The target is a peptidase inhibitor family I36 protein from unclassified Streptomyces.

Target sequence: MITDKGSPILKFRARVATAVSAAMALVGAGTAAPTASAAEGCPPGQLCLYRVGNYIDMRFQTGTAKGRRNLHKYYLSTTTGQIASYRNNMSVSVKLWQKSVTWQETGAIRPDGHSSDSASNPAFRRADFVCTGGALPPANWPNL
Starting design, a 63-residue minibinder: QSALEKLLDELEVKYADRLDKLIGGDEDGNKKYSKKEQAKIDKYEKAFDDFLIAKKAILAALQ

Modelled complex:
């Protein structure tokens, strides 16, 4: 199993503004810029989910092309938070699932999809699981 | 967010993590569990559900 640990988020909240500055160095200086592969701290081939808009407070990161991930344990679910911004630097689609009476696929993120502001979309506020590469949410999960 | 709300959120996260670990890497939802494994999953799923019901009631009472 590929490790999907969330990063130590609290140290990074104030640093998102400086990450914007690093991206600006790629554009404005004409120097050998840092690799753009990690824009807003999201490496190539990774899905990155943020609790706050503008790629702030990354709570989850994975390189697993086919997998399912419980958003509750990363403070990204309807009862613990939300997905307020995202970057999908993977080559696979990501599906958002909500458990009501049954599992409902409520949204998706296409390959290379990103948004600095997903909080207005209920699919990103109310998801319980994200599933990459066609993985399915688990049969045994409580209704919320 | 009050300290109680934060504590309840932290407990929810622990319940969700535990259930996720018990379910394991069932990427397609087709994994079969032994009788012992299934009983543990079912028991913990109920415990998590009971917690969510209690959390909702506690927060409603504090409005």
């Amino acid at each position: 199993m590929i490790t999907d640990k969330g990063s130590p988020i609290l140290k990074f909240r104030a640093r998102v503004a400086t990450a914007v500055s690093a991206a600006m160095a790629l554009v404005g200086a004409g120097t050998a810029a840092p690799t753009a592969s990690a824009a807003e701290g999201c490496p190539p081939g990774q899905l990155c989910l943020y609790r706050v808009g503008n790629y702030i407070d990354m709570r989850f990161q994975t390189g697993t092309a086919k997998g399912r991930r419980n958003l509750h344990k990363y403070y990204l679910s309807t009862t613990t938070g939300q997905i307020a911004s995202y970057r999908n630097n993977m080559s696979v689609s990501v599906k958002l699932w909500q458990k009501s009476v049954t599992w409902q696929e409520t949204g998706a993120i296409r390959p290379d999809g990103h948004s600095s502001d997903s909080a207005s979309n209920p699919a990103f506020r109310r998801a319980d699981f994200v599933c990459t590469g066609g993985a399915l949410p688990p049969a045994n999960w409580p209704n919320l | 967010q009050s300290a109680l709300e934060k504590l309840l959120d932290e407990l929810e996260v622990k319940y969700a993590d535990r259930l996720d670990k018990l379910i394991g890497g069932d990427e397609d939802g087709n994994k079969k569990y032994s009788k012992k494994e299934q009983a543990k999953i079912d028991k913990y799923e109920k415990a998590f559900d009971d917690f969510l019901i209690a959390k909702k009631a506690i927060l409603a009472a504090l409005q």

Every complex described here is modeled, and every binding outcome is a prediction drawn from those models, not a measurement.

## Round 1: E12S

This replacement, in the binder's first helix, is predicted to impair binding, and the starting design stays the best design so far. Glu12 hydrogen-bonds to the target's His72 and Thr79 and lies against Thr80. With Ser12, the model no longer settles on a trustworthy placement of the binder, so no new contacts can be read. Serine is polar but much shorter and uncharged, so it probably cannot replace what glutamate does here.

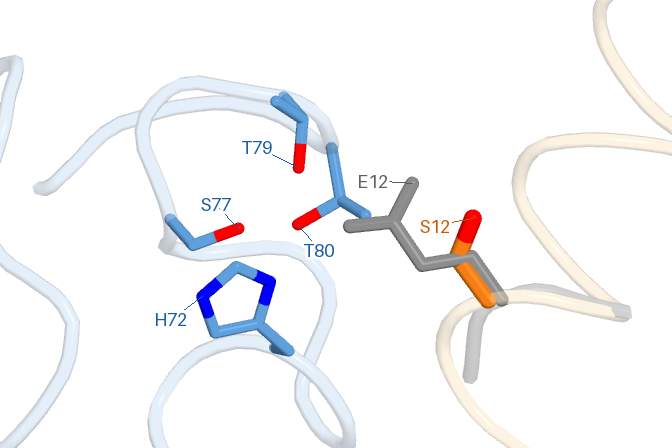
E12S beside the target's His72, Ser77, Thr79 and Thr80, with the old side chain in gray, the new one in orange, the target in blue, and the variant laid onto the earlier design's pose. These views use one predicted model apiece and draw its polar contacts as dashes; the text goes by what most predictions agree on, which may be fewer bonds.

## Round 2: D9S and L19I

Both replacements fall in the first helix, and together they are predicted to diminish binding greatly; neither is kept. Asp9 makes only slight contact with the target's Tyr75 and Thr79, while Leu19 rests on Trp141. The variant has no reliable modeled pose, so the fate of these contacts is unknown. Isoleucine is as nonpolar as leucine, so polarity does not explain the loss, and the pair cannot be separated.

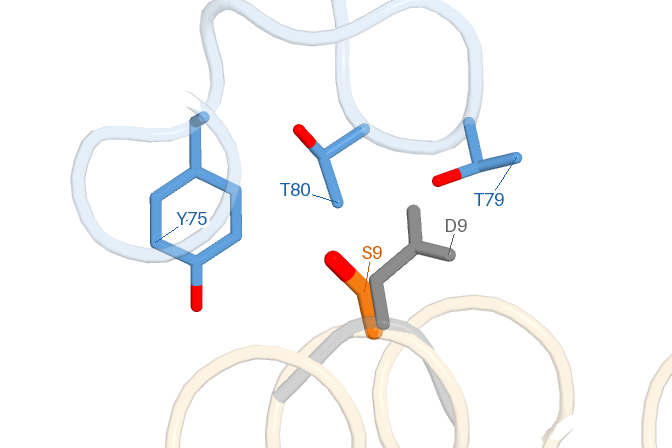
D9S near the target's Tyr75, Thr79 and Thr80, with the variant laid onto the earlier design's pose.

## Round 3: D49N and L62Q

With these two replacements in the second helix, predicted binding is improved, and both are carried forward in the new best design so far. Asp49 touches the target's Pro142, and Asn49 does the same. Residue 62 has no steady target contact before or after. Elsewhere, the binder's Glu12 gains contact with Thr79, while Ala16 loses contact with Trp141. These small shifts do not explain the gain, and nothing shows which replacement matters.

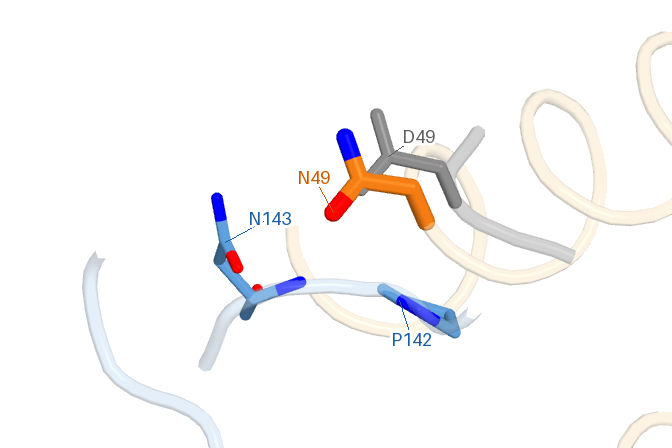
D49N near the target's Pro142 and Asn143.

## Round 4: L19M and G24Q

Predicted binding is essentially unchanged by this pair, which is not carried forward. In the first helix, Leu19 rests on the target's Trp141; Met19 keeps that contact and adds Asn140. In the loop that follows, Gly24 only grazes Arg68, and Gln24 has no steady contact. Asp20 also gains a hydrogen bond to Asn70, and the backbone of Ile23 gains one to Arg68. Despite these additions there is no net benefit, which leaves open whether one replacement offsets the other.

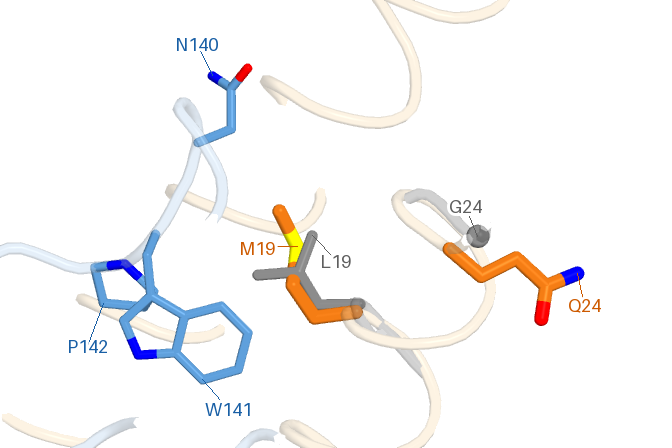
L19M and G24Q, with the target's Asn140, Trp141 and Pro142.

## Round 5: E10R and K55R

Predicted binding is greatly reduced when these two replacements are made together, and the best design so far stands. Glu10, in the first helix, makes marginal contact with the target's Tyr75, as does Arg10. In the second helix, the side chain of Lys55 hydrogen-bonds to the backbone of Thr79, whereas Arg55 only brushes that residue. The lost hydrogen bond may contribute, although both side chains are positively charged and the effect of E10R is not isolated.

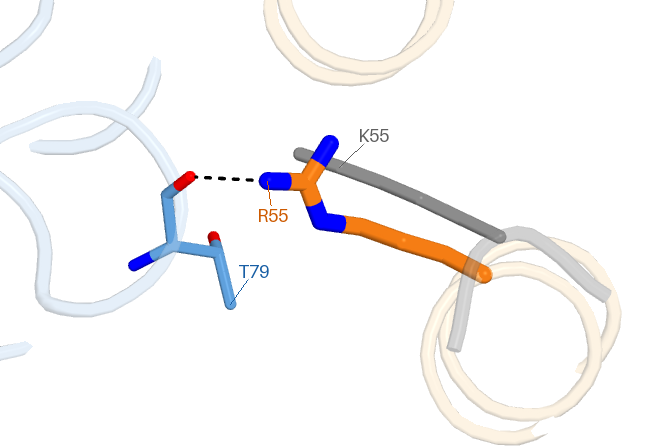
K55R near the target's Thr79.

## Round 6: D20F and G29N

This pair is predicted to impair binding severely and is set aside. Asp20, in the first helix, forms a salt bridge with the target's Lys73; Gly29, in the loop, makes slight contact with Arg68. The modeled pose of the variant is too uncertain to show replacement contacts. Phenylalanine has no charge to pair with lysine, a likely part of the problem, but G29N may also contribute.

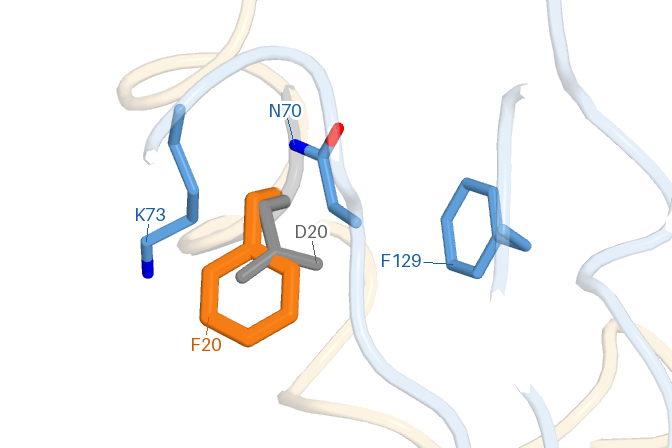
D20F near the target's Asn70, Lys73 and Phe129, with the variant laid onto the earlier design's pose.

## Round 7: L19M

Made alone, this first-helix replacement is predicted to boost binding, and Met19 is carried forward in the new best design so far. Leu19 touches the target's Trp141; Met19 touches both Trp141 and Asn140. Its longer nonpolar side chain probably suits this surface. Round 4 tested L19M on the same parent with G24Q added and found no gain, so the comparison suggests that Gln24 cancels the benefit.

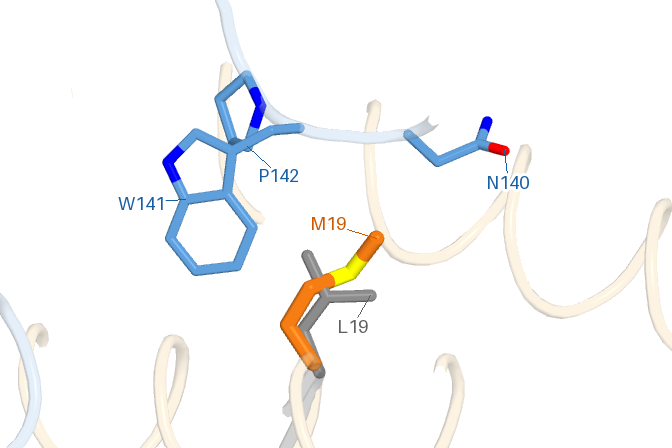
L19M near the target's Asn140, Trp141 and Pro142.

## Round 8: A16E and F48Y

These replacements, one in each helix, are predicted to diminish binding greatly, and neither is kept. Ala16 lies against the target's His72 and Lys73, and its backbone hydrogen-bonds to Asn70. Glu16 instead forms salt bridges with Arg69 and Lys73, and its side chain hydrogen-bonds to the backbone of Asn70. Phe48 covers Trp141 and Pro142, while Tyr48 meets Pro138. The whole binder adopts a different pose, so the new charge pairs probably come at the expense of the original fit.

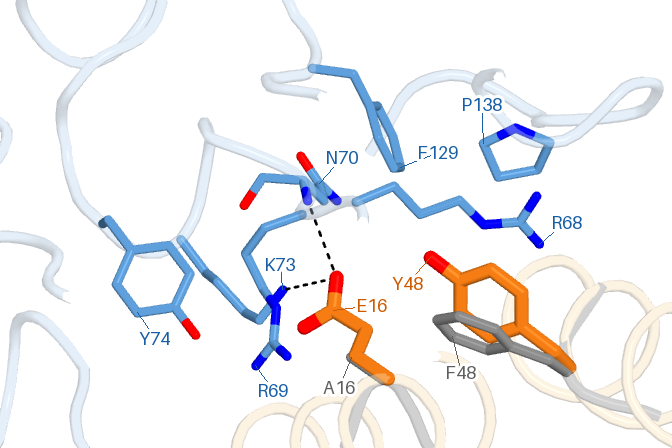
A16E and F48Y among the target's Arg68, Arg69, Asn70, Lys73, Tyr74, Phe129 and Pro138, with the old binder laid onto the new pose.

## Round 9: K6R

Predicted binding is unchanged to any meaningful degree, and the best design so far keeps Lys6. This first-helix position has no steady contact with the target as either lysine or arginine. The replacement also preserves the positive charge, so a neutral result is unsurprising.

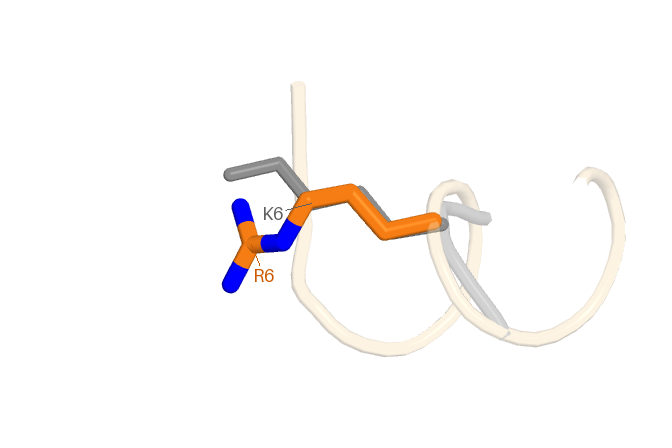
K6R, with no target residue close enough to be drawn.

## Round 10: I23L and D42K

Predicted binding is improved by this pair, and both replacements enter the new best design so far. In the first helix, Ile23 touches the target's Pro138 and Trp141; Leu23 retains both contacts, and its backbone hydrogen-bonds to Arg68. In the second helix, Asp42 hydrogen-bonds to Asn140, but Lys42 scarcely reaches it. Nearby, Asp28 gains contacts with Lys66 and Leu136, Tyr33 gains a hydrogen bond to Arg68, and Gly24 loses its backbone bond to Arg68. The added loop contacts may outweigh the loss at residue 42, but the two replacements are not separated.

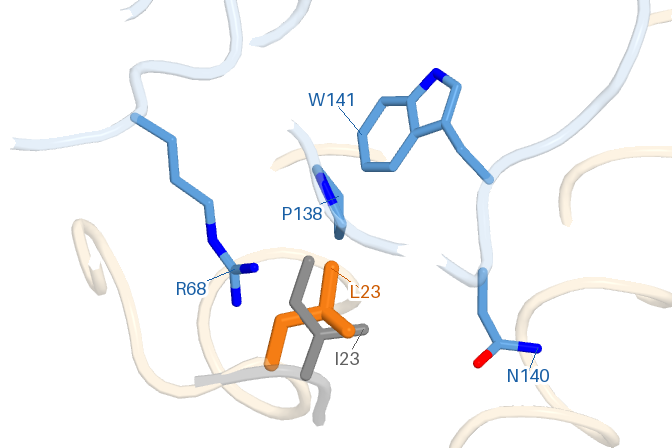
I23L near the target's Arg68, Pro138, Asn140 and Trp141.

## Round 11: E45A

This second-helix replacement is predicted to impair binding severely, so Glu45 remains. Its side chain hydrogen-bonds to the target's Asn140 and to the backbone of Trp141, and it lies against both residues. Ala45 makes only faint contact with Asn140 and Pro142. Alanine is small and nonpolar, and so cannot supply those hydrogen bonds. Met19 also loses Asn140, and Asp26 loses its salt bridge with Arg69; new contacts from Asp20 to Asn70 do not compensate.

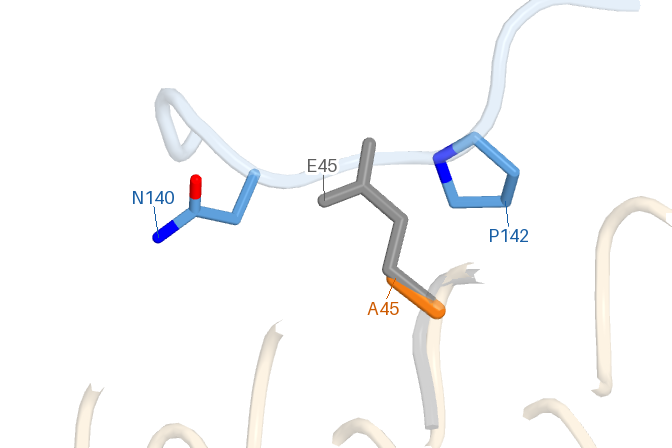
E45A near the target's Asn140 and Pro142, with the old binder laid onto the new pose.

## Round 12: E45W

A large aromatic residue at the same position also leaves predicted binding greatly reduced, and it is not carried forward. Trp45 covers the target's Trp141 and Pro142, but the hydrogen bonds made by Glu45 to Asn140 and to the backbone of Trp141 disappear. Together with E45A, this suggests that the polar role of glutamate matters more than bulk. The change also costs backbone hydrogen bonds from Ala16 and Leu23, while Asp26 shifts to Arg68.

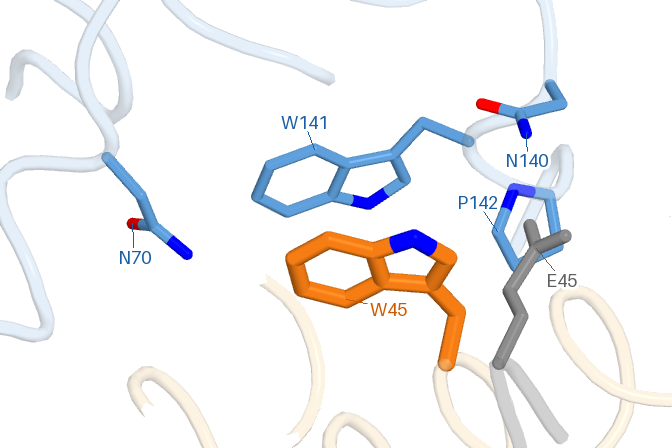
E45W near the target's Asn70, Asn140, Trp141 and Pro142.

## Round 13: E12L

Returning to position 12, this replacement is predicted to diminish binding greatly, and Glu12 is retained. Glutamate bonds to the target's His72 and Thr79 and touches Thr80; with Leu12, the binder's placement cannot be modeled with confidence. Leucine has bulk but no polar group to make those hydrogen bonds. Serine, polar but short, also fares worse here, which suggests that both reach and polarity count.

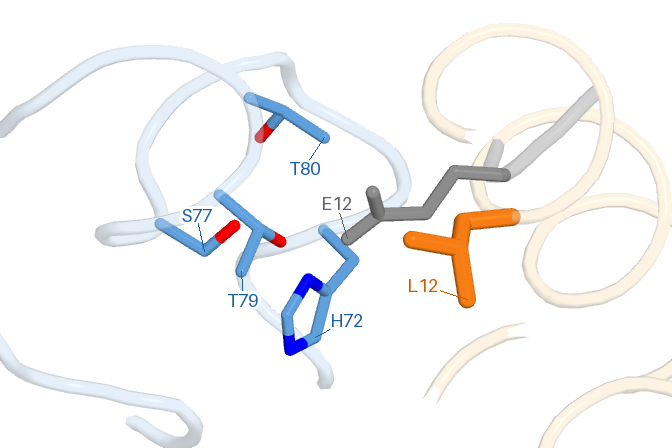
E12L near the target's His72, Ser77, Thr79 and Thr80.

## Round 14: F48L

Predicted binding holds steady with this second-helix replacement, and the best design so far keeps Phe48. Both phenylalanine and leucine lie against the target's Trp141 and Pro142. A nonpolar side chain of moderate size therefore appears sufficient, with no clear need for an aromatic ring. Leu23 loses contact with Trp141, and the backbone of Glu27 loses its bond to Arg68, yet the predicted outcome barely moves.

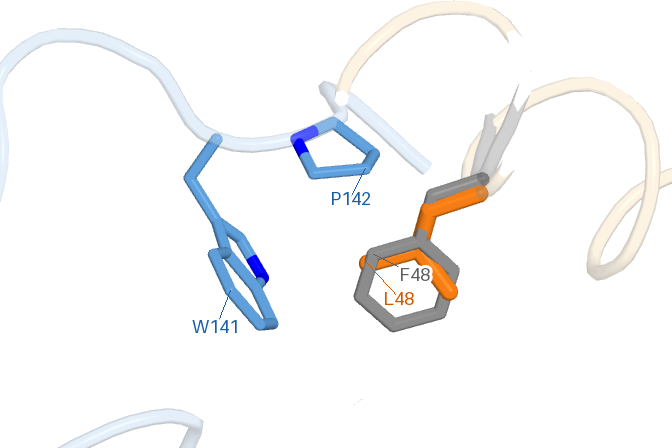
F48L near the target's Trp141 and Pro142.

## Round 15: M19Q

Predicted binding is greatly reduced by this replacement, and Met19 stays. Methionine touches the target's Asn140 and Trp141. Gln19 still touches Trp141, and its side chain hydrogen-bonds to the backbone of Asn140, but its polarity probably suits the surface of Trp141 less well. The change also coincides with the loss of Glu12's contacts with His72 and Thr80, and of Val13's contact with Lys73.

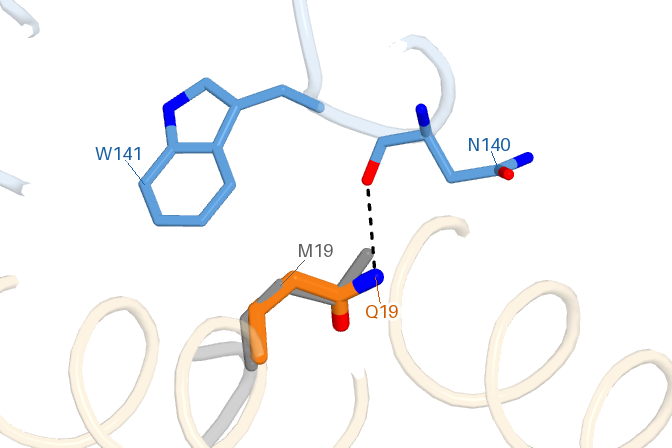
M19Q near the target's Asn140 and Trp141, with the old binder laid onto the new pose.

## Round 16: D9E

Lengthening this acidic side chain in the first helix is predicted to impair binding severely, and Asp9 is retained. Aspartate only grazes the target's Tyr75, Thr79 and Thr80. Glu9 gains a salt bridge with Arg51 and firmer contact with Tyr75 and Thr80. These local gains do not explain the poor result. Elsewhere, Asp26 moves from Arg69 to Arg68, and the backbone of Leu23 loses its hydrogen bond to Arg68.

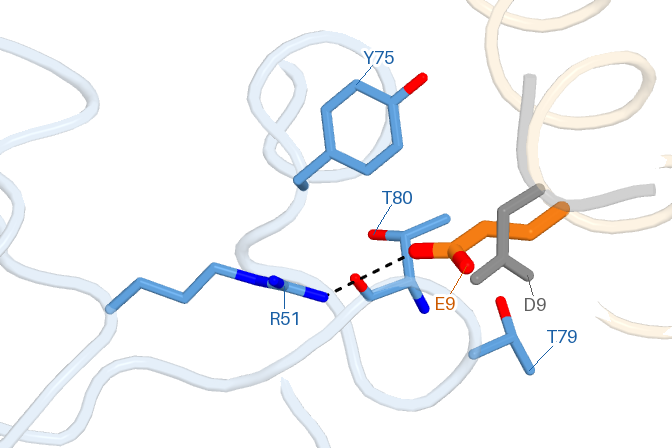
D9E near the target's Arg51, Tyr75, Thr79 and Thr80.

## Round 17: V13K and F48I

With one replacement in each helix, predicted binding is again greatly reduced, and neither is carried forward. Val13 touches the target's Lys73 and Tyr75, while Phe48 covers Trp141 and Pro142. The model gives no dependable pose for the variant. Lys13 would bring a positive charge close to Lys73, so repulsion is a plausible cause, but the contribution of F48I remains unresolved.

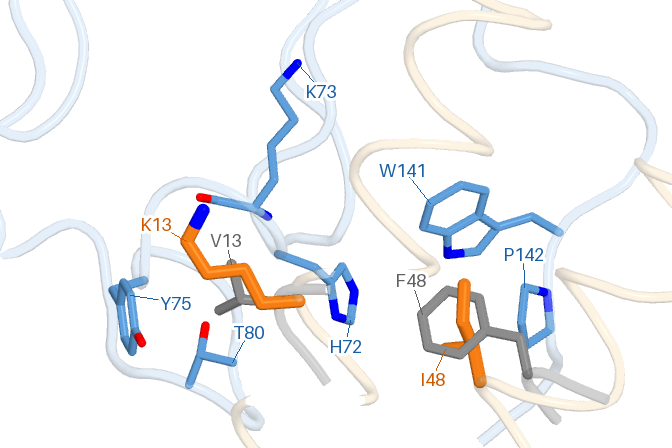
V13K and F48I near the target's His72, Lys73, Tyr75, Thr80, Trp141 and Pro142, with the variant laid onto the earlier design's pose.

## Round 18: D9L and E27D

This pair is predicted to diminish binding greatly, and the best design so far stays as it is. Leu9 makes fuller contact with the target's Tyr75 and Thr80 than Asp9 does. In the loop, the backbone of Glu27 hydrogen-bonds to Arg68, while Asp27 only skims Gly67 and Arg68. Contacts from Leu23 to Arg68, Leu52 to Leu144 and Lys55 to Thr79 are also lost. This wider loosening may matter, but the two replacements cannot be told apart.

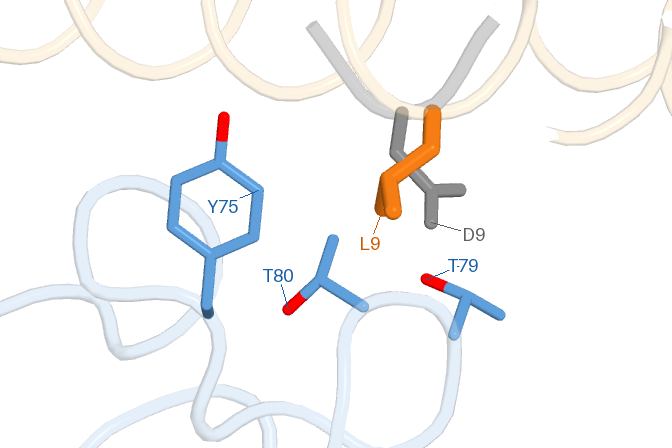
D9L near the target's Tyr75, Thr79 and Thr80.

## The overall best design

The overall best is the design from Round 10, which carries D49N, L62Q, L19M, I23L and D42K. Its predicted binding is far better than that of the starting design, and its interface is modeled with confidence.

Final design: QSALEKLLDELEVKYADRMDKLLGGDEDGNKKYSKKEQAKIKKYEKAFNDFLIAKKAILAAQQ

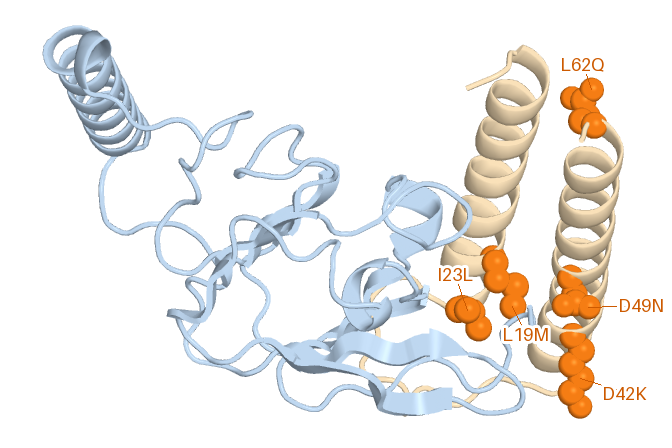
The whole final complex, with the target in pale blue, the binder in pale orange, and the side chains that differ from the starting design as orange spheres.

## What this target wants from a binder

The predictions favor a nonpolar surface over the target's Pro138, Trp141, Pro142 and Leu144, supplied by binder positions 19, 23, 48 and 52. At position 19, methionine is favored over leucine, and glutamine is unfavorable. Position 48 accepts phenylalanine or leucine; tyrosine and isoleucine appear only in poor pairs, so they remain unresolved. Leucine at 23 belongs to a favorable pair.

Polar anchors matter as well. Glutamate is favored at position 45, beside Asn140 and Trp141, where neither alanine nor tryptophan replaces it. It is also favored at position 12, beside His72 and Thr79, where serine and leucine both fare worse.

The target's Lys66, Arg68, Arg69 and Lys73 form a basic stretch, met in the final model by acidic binder residues at 17, 20, 26 and 28. Keeping those charges is sensible, although only position 20 is tested, and only within a pair. Adding positive charge at 13 looks risky, with the same caveat. So does adding acid at 16, where new salt bridges accompany a changed pose.

Aspartate is the safest choice at position 9, though its contacts do not show why. Glycine is favored at 24. The broader lesson is that a new contact is not automatically a gain: the predictions favor replacements that preserve the existing fit.